# Mutating a helical minibinder against an EfeO-type cupredoxin-like domain

An aspartate on a target loop gives this site its character: a negative charge set beside a valine and an alanine, with a leucine and a tyrosine nearby. The target is an EfeO-type cupredoxin-like domain-containing protein from a Thermoleophilaceae bacterium, and the binder has 68 residues. Every structure and change in binding here is computed, not measured.

Target sequence: MRRLLPVLWVVLAALAGCGGDDPPTRTVRVGAGEPVRVSGSEYTFDPGRIIVAGGPARLRVTLDNQGDLAHNIKVLDGDAEIGGLSSFPAGEERTTTVAVEPGRYRLVCTVADHEELGMEGELEVRP

Starting binder: GSALERALKYYQKELKKTKKTIKEFKEELQVLKPGSKRYKAIQKRLKAAKKKRKFLRRMVRALKKALA

The two are predicted to dock like this:
Amino acid sequence: MRRLLPVLWVVLAALAGCGGDDPPTRTVRVGAGEPVRVSGSEYTFDPGRIIVAGGPARLRVTLDNQGDLAHNIKVLDGDAEIGGLSSFPAGEERTTTVAVEPGRYRLVCTVADHEELGMEGELEVRP
Amino acid sequence: GSALERALKYYQKELKKTKKTIKEFKEELQVLKPGSKRYKAIQKRLKAAKKKRKFLRRMVRALKKALA
């Protein structure tokens, strides 16, 4: 449906894209022995990017579910799940331990279509 | 296992995933405002997931029959 409108509007939309009210993705840096804490809500993780200094490590990952729905957090190496939490109710928090090597990982909520809606993040583990 | 057994396991796994997705969509509908944009979007996705479940049930049934 759609889309028959003049191409001229595409240029204006590109320039205005930075003016959205969505909060920017927050990056946090932690040491290898520090816990990794993430807040979850519909439909985002905060922080959305985490950098761990000095892997390999056994990371304690906490998800604080501040939303209204059940959520989880899974740590993926590509498409392979290497750790994470099962889903749990709103208003609660849970912690798991994930063994990681240096590399880049995805954080995702695997409930329903929440990842597709933006409930995802990045985990970078540095040597 | 045989090719039919591997296919059966694949479709059984897909059916289990689809059933879980249906349950999760139904739970989200319980907390969303009826008629909202997200509510309507989930209703559409739920309808599609139920159609997929019907297909997967047929595949599982056919493969079980073929293996009997």

That aspartate is the target's Asp113. On the binder's first helix, Glu24 touches target Val111 and Ala112, Phe25 rests against Ala112 and Asp113, Glu28 hydrogen-bonds to Tyr43 and His114, and Val31 meets Leu69. From the second helix, Arg38 and Arg45 both form salt bridges with Asp113.

All mutations are in the binder. Each candidate is built from and compared with the incumbent, the best design so far.

## Phe25→Arg and Glu28→Trp

Relative to the incumbent, this pair weakens the predicted interaction. The candidate has no reliable pose, so its new contacts are unknown. It gives up both the ring against target Ala112 and the glutamate's hydrogen bonds, and either loss could be responsible.

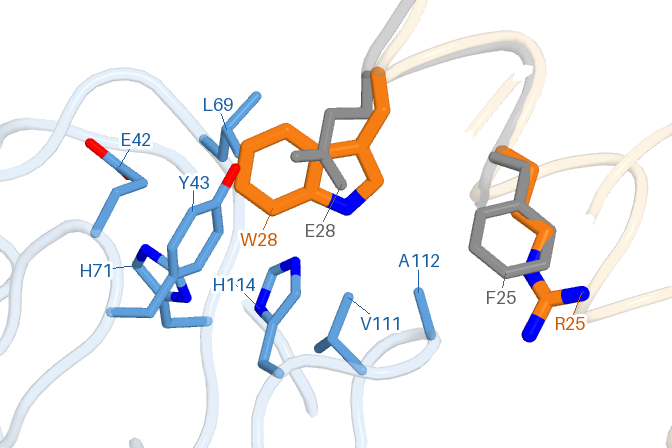
Phe25→Arg and Glu28→Trp overlaid on the incumbent's pose near target Tyr43, Ala112 and His114, with old side chains gray, new ones orange and target residues blue. Only one of the repeated predictions is pictured each time, with dashes for its possible hydrogen bonds; the description keeps to bonds found in a majority of the models.

## Glu24→Asp and Phe25→His

Together these appear detrimental to predicted binding, and the placement becomes uncertain. Glu24 hydrogen-bonds to the backbone of target Ala112. Aspartate shortens that side chain while histidine makes its neighbour more polar, and this candidate cannot separate the two effects.

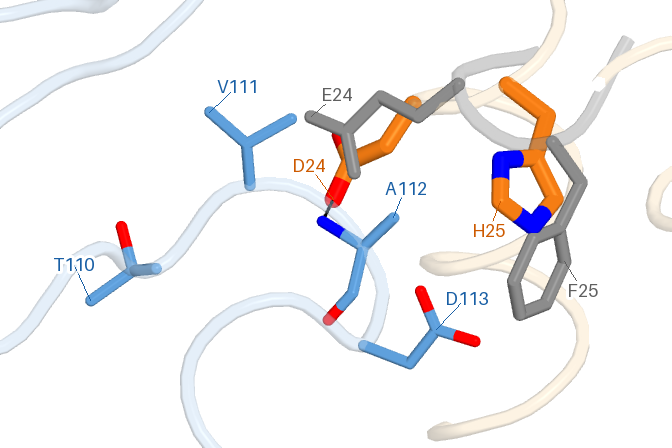
Glu24→Asp and Phe25→His beside target Val111, Ala112 and Asp113.

## Phe25→His

The model says this mutation alone weakens the interface, again without a dependable pose. Histidine's smaller, polar ring probably covers target Ala112 and Asp113 less well. That could explain the previous result without implicating Asp24.

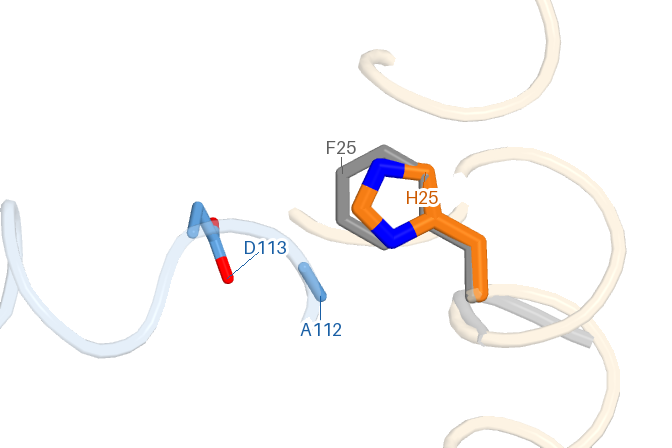
Phe25→His overlaid on the incumbent's pose at target Ala112 and Asp113.

## Phe25→Lys and Glu28→Ile

So, this variant versus the incumbent: it is predicted to bind more weakly, with no settled position. Lysine could in principle pair with target Asp113, but lacks the ring's flat surface. Isoleucine might suit Leu69, but cannot replace the hydrogen bonds to Tyr43 and His114.

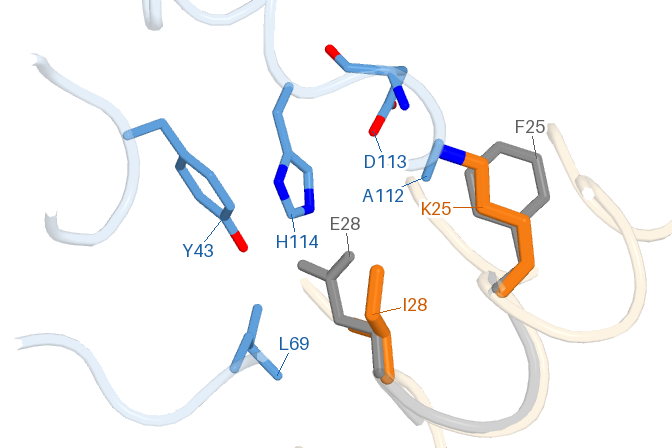
Phe25→Lys and Glu28→Ile overlaid on the incumbent's pose near target Tyr43, Leu69, Asp113 and His114.

## Glu24→Asp and Glu28→Gln

With these mutations, interaction with the target is expected to be disfavoured. Glutamine would remove the like-charge clash between Glu28 and target Asp113, yet no convincing complex emerges. Altered hydrogen bonding at either position may outweigh that relief.

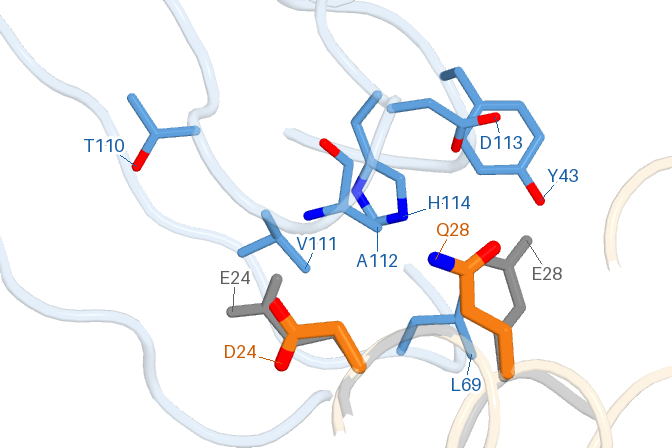
Glu24→Asp and Glu28→Gln overlaid on the incumbent's pose near target Tyr43, Ala112, Asp113 and His114.

## Val31→Ala

Grafting this onto the incumbent loosens its modelled grip and leaves the pose in doubt. Val31 touches target Leu69, and alanine is probably too short to maintain that hydrophobic contact.

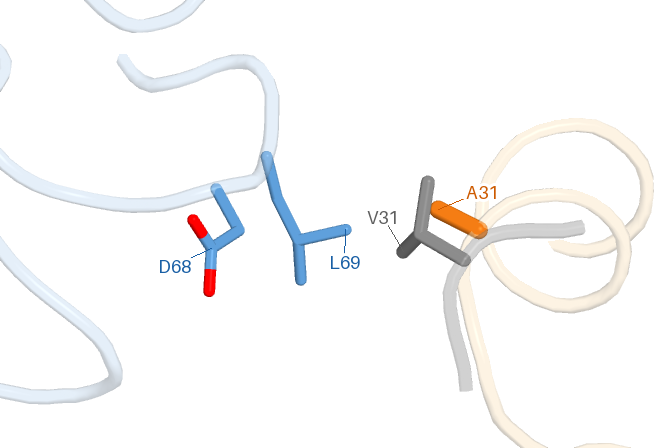
Val31→Ala beside target Asp68 and Leu69.

## Glu28→Asp and Arg38→Gly

Against the incumbent, these make the predicted interaction weaker, with no trustworthy placement. Both original side chains hydrogen-bond to target Tyr43. Aspartate has less reach, while glycine removes a salt bridge to Asp113 and may also destabilize the helix.

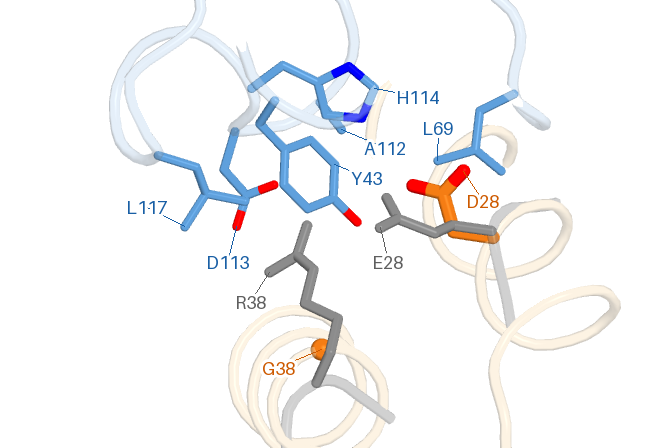
Glu28→Asp and Arg38→Gly overlaid on the incumbent's pose near target Tyr43, Asp113 and His114.

## Arg38→Lys and Arg45→Gln

This combination appears harmful to computed binding, and the pose is unresolved. Lysine keeps Arg38's charge but offers fewer hydrogen-bonding options. Neutral glutamine cannot reproduce Arg45's salt bridges to target Asp113 and Glu116.

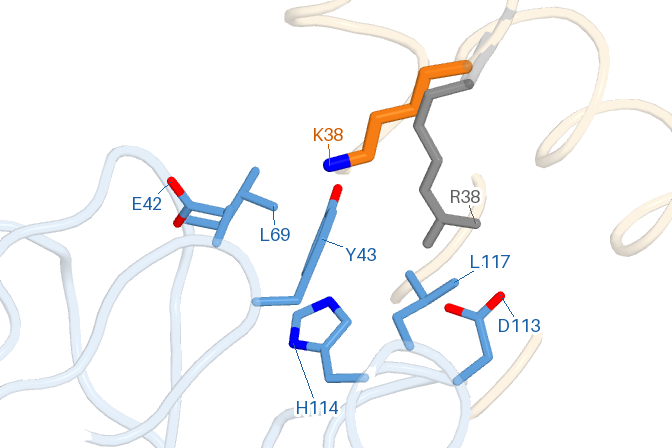
Arg38→Lys overlaid on the incumbent's pose near target Tyr43 and Asp113.

## Glu24→Trp and Arg38→His

The model says these greatly strengthen the interface, and the candidate becomes the incumbent. Trp24 loses the backbone hydrogen bond to target Ala112, but lies against Ser87, Val111 and Ala112. His38 gives up the Asp113 salt bridge, keeps a hydrogen bond to Tyr43, and touches Glu42 and Leu69.

The binder also shifts. Its Thr21 now meets Ala112, Leu32 takes over from Val31 at Leu69, and Arg45 hydrogen-bonds to Tyr43. Glu28 loses its Tyr43 bond but escapes the repulsion from Asp113. The gain may come from this whole rearrangement, and neither mutation can be credited alone.

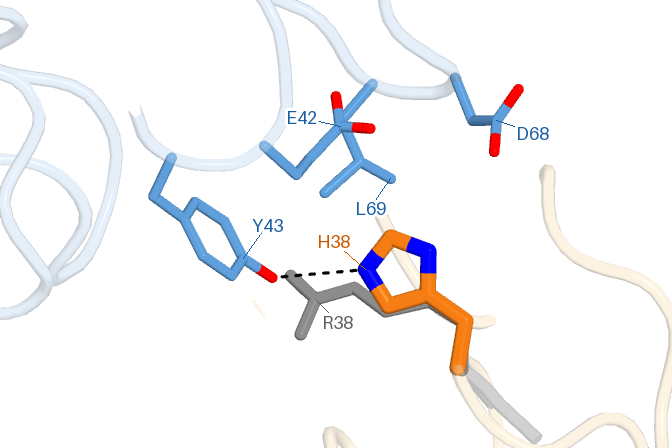
Arg38→His near target Glu42, Tyr43 and Leu69, with the old binder overlaid on the new pose.

## Glu28→Tyr and Leu32→Asn

Set against the new incumbent, this variant is predicted to bind far more weakly. Both original residues touch target Leu69, and Glu28 also hydrogen-bonds to His114. The binder adopts a different pose in which neither replacement makes a lasting contact, suggesting that an anchor has been lost.

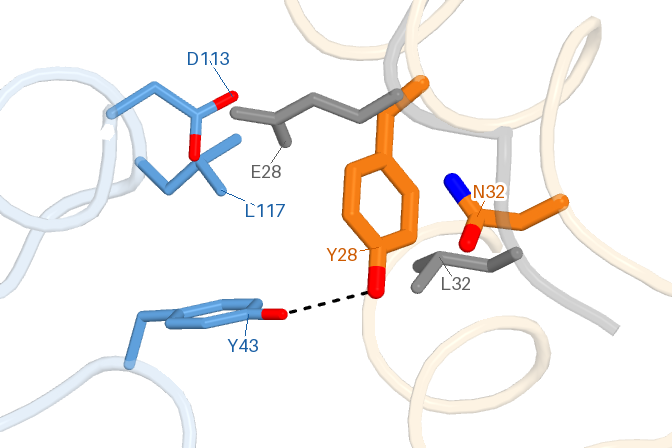
Glu28→Tyr and Leu32→Asn near target Tyr43, Asp113 and Leu117, with the old binder overlaid on the new pose.

## Trp24→Asp

With this mutation, the modelled interaction is favoured, and Asp24 is carried forward alongside His38. The tryptophan's contacts with target Ser87 and Val111 go, but aspartate still touches Ala112 and hydrogen-bonds to its backbone. Binder Lys20 gains a bond to the Thr110 backbone, His38 switches its bond from Tyr43 to Asp68, and Glu28 leaves Leu69.

Backbone hydrogen bonding seems to serve this loop better than bulk. Asp24 also appears in two earlier losing pairs, but with other mutations and before the pose shifts.

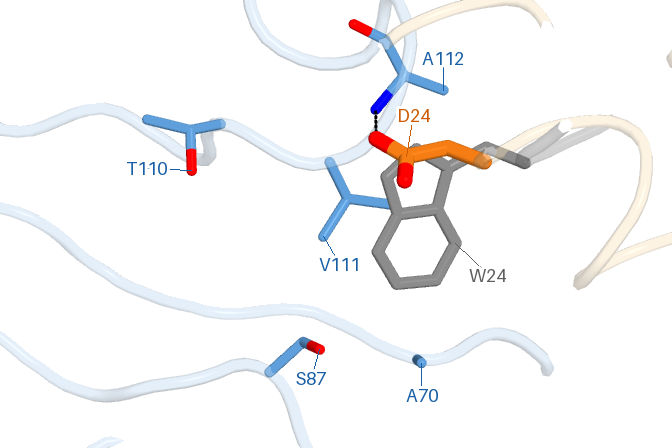
Trp24→Asp beside target Ser87, Thr110, Val111 and Ala112.

## Phe25→Val

Putting valine into the incumbent sharply loosens its predicted grip, leaving no credible pose. Valine is hydrophobic, but probably too small to span target Ala112 and Asp113. Taken with the histidine result, this suggests the position needs both size and a nonpolar face.

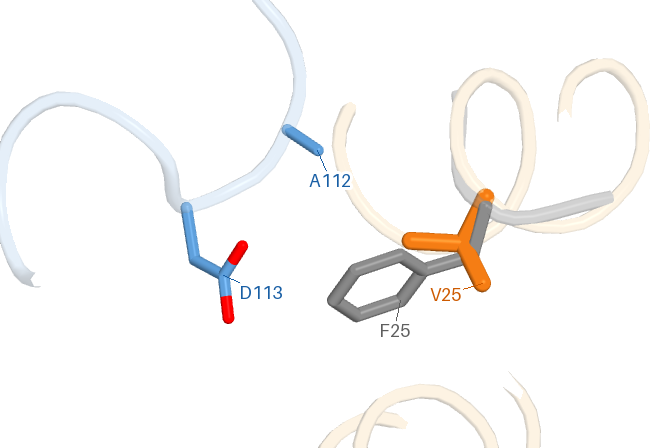
Phe25→Val overlaid on the incumbent's pose at target Ala112 and Asp113.

## Thr21→Arg

Relative to the incumbent, the predicted interaction is neither clearly stronger nor weaker, so Thr21 stays. Arginine preserves the contact and backbone hydrogen bond with target Ala112, and adds a contact with Asp113 and a salt bridge to Glu116. The extra contacts bring no evident gain, perhaps because immobilizing and desolvating a long, charged side chain has a cost.

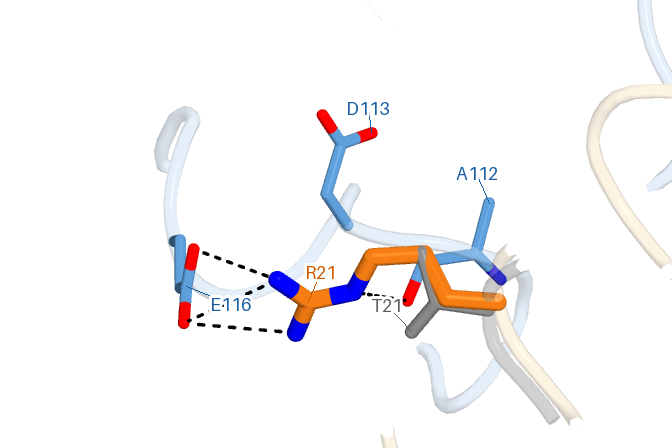
Thr21→Arg beside target Ala112, Asp113 and Glu116.

## Lys20→Asn and Glu28→Tyr

These appear severely detrimental to predicted binding, and no firm pose is found. They put two hydrogen bonds at risk: Lys20 to the target's Thr110 backbone, and Glu28 to His114. Tyr28 now features in two large losses, though never on its own.

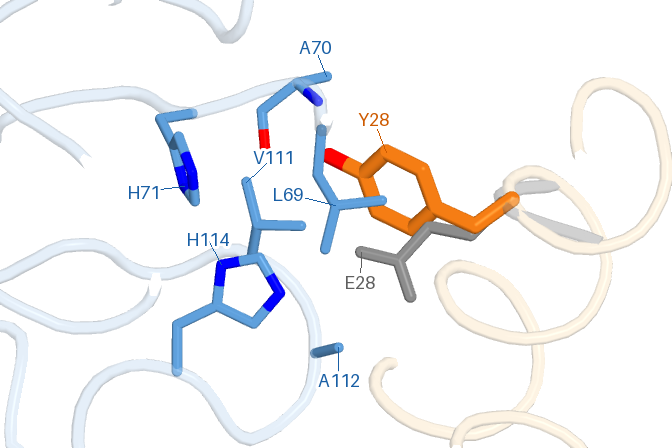
Glu28→Tyr overlaid on the incumbent's pose near target Leu69, His71 and His114.

## Arg45→Lys

The model says this greatly weakens the interface, and it cannot place the binder reliably. Arg45 both hydrogen-bonds to target Tyr43 and forms a salt bridge with Asp113. Lysine retains the charge, so the reach and multiple hydrogen-bond donors of arginine's guanidinium group are probably what matter.

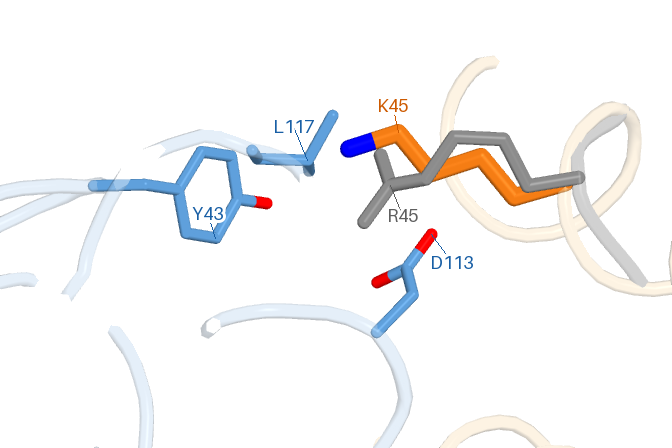
Arg45→Lys overlaid on the incumbent's pose near target Tyr43 and Asp113.

## Glu28→Ala

Compared with the incumbent, this variant is expected to bind much more weakly, with its position undetermined. Glu28's only steady contact here is the hydrogen bond to target His114, which alanine cannot make. That bond looks important, consistent with every earlier loss involving this position.

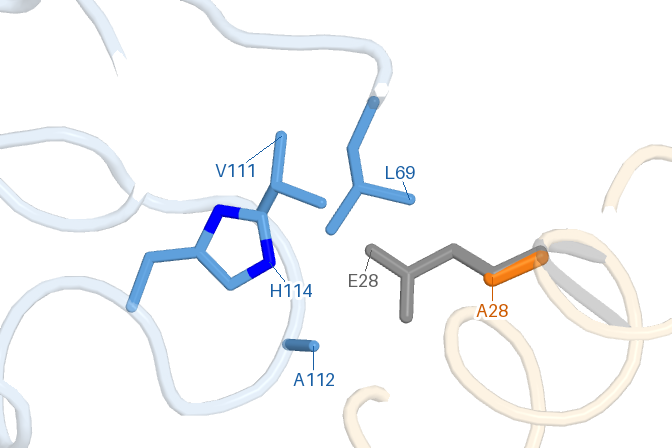
Glu28→Ala overlaid on the incumbent's pose near target Leu69 and His114.

## His38→Leu and Tyr39→Ala

With this pair, the predicted interaction is favoured, and both mutations are kept. Leu38 drops histidine's contacts with target Glu42 and Asp68 and touches only Leu69, a natural hydrophobic partner. Position 39 has no steady target contact before or after. Elsewhere, binder Lys17 gains a salt bridge to Glu116, and Glu28 returns to Leu69. Better nonpolar packing is a plausible explanation, but an indirect effect of Ala39 cannot be excluded.

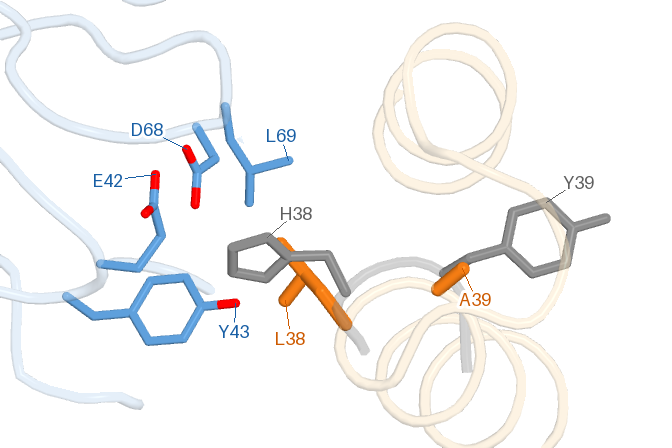
His38→Leu and Tyr39→Ala near target Glu42, Tyr43, Asp68 and Leu69.

## The resulting design

The best design overall differs from the start by Glu24→Asp, Arg38→Leu and Tyr39→Ala. It is predicted to bind far better than the starting binder, with a confidently modelled interface.

Final binder: GSALERALKYYQKELKKTKKTIKDFKEELQVLKPGSKLAKAIQKRLKAAKKKRKFLRRMVRALKKALA

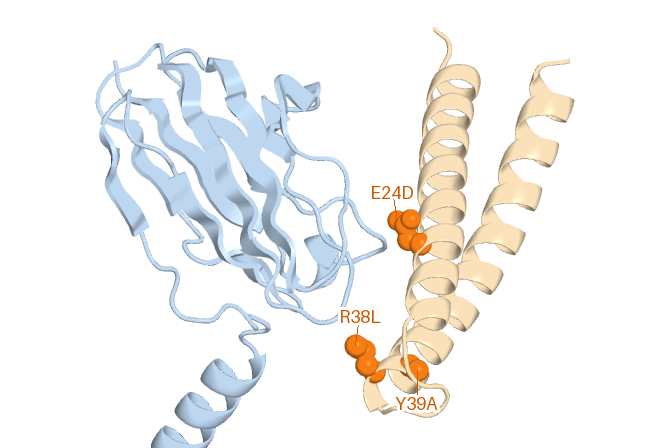
The whole final complex, with the target pale blue, the binder pale orange and side chains that differ from the start as orange spheres.

## What this target wants from a binder

The predictions favour three side chains that resist even a single substitution: Phe25 as a broad nonpolar ring over target Ala112 and Asp113, Glu28 as a hydrogen-bond partner for His114, and Arg45 to link Tyr43 with Asp113.

Along the target's loop from Thr110 to Ala112, they favour polar side chains that bond to the backbone, supplied here by binder Lys20, Thr21 and Asp24. Around target Leu69, they favour hydrophobic cover, from binder Leu32, Leu38 and Ile42. Binder Lys17 adds a salt bridge to Glu116, though its contribution is never isolated.

On this evidence, avoid shrinking Phe25 or making it polar, replacing Glu28, substituting lysine for Arg45, or trimming side chains that cover Leu69. More salt bridges do not guarantee better predicted binding either: Arg21 adds one without benefit, and the best design does without Arg38's.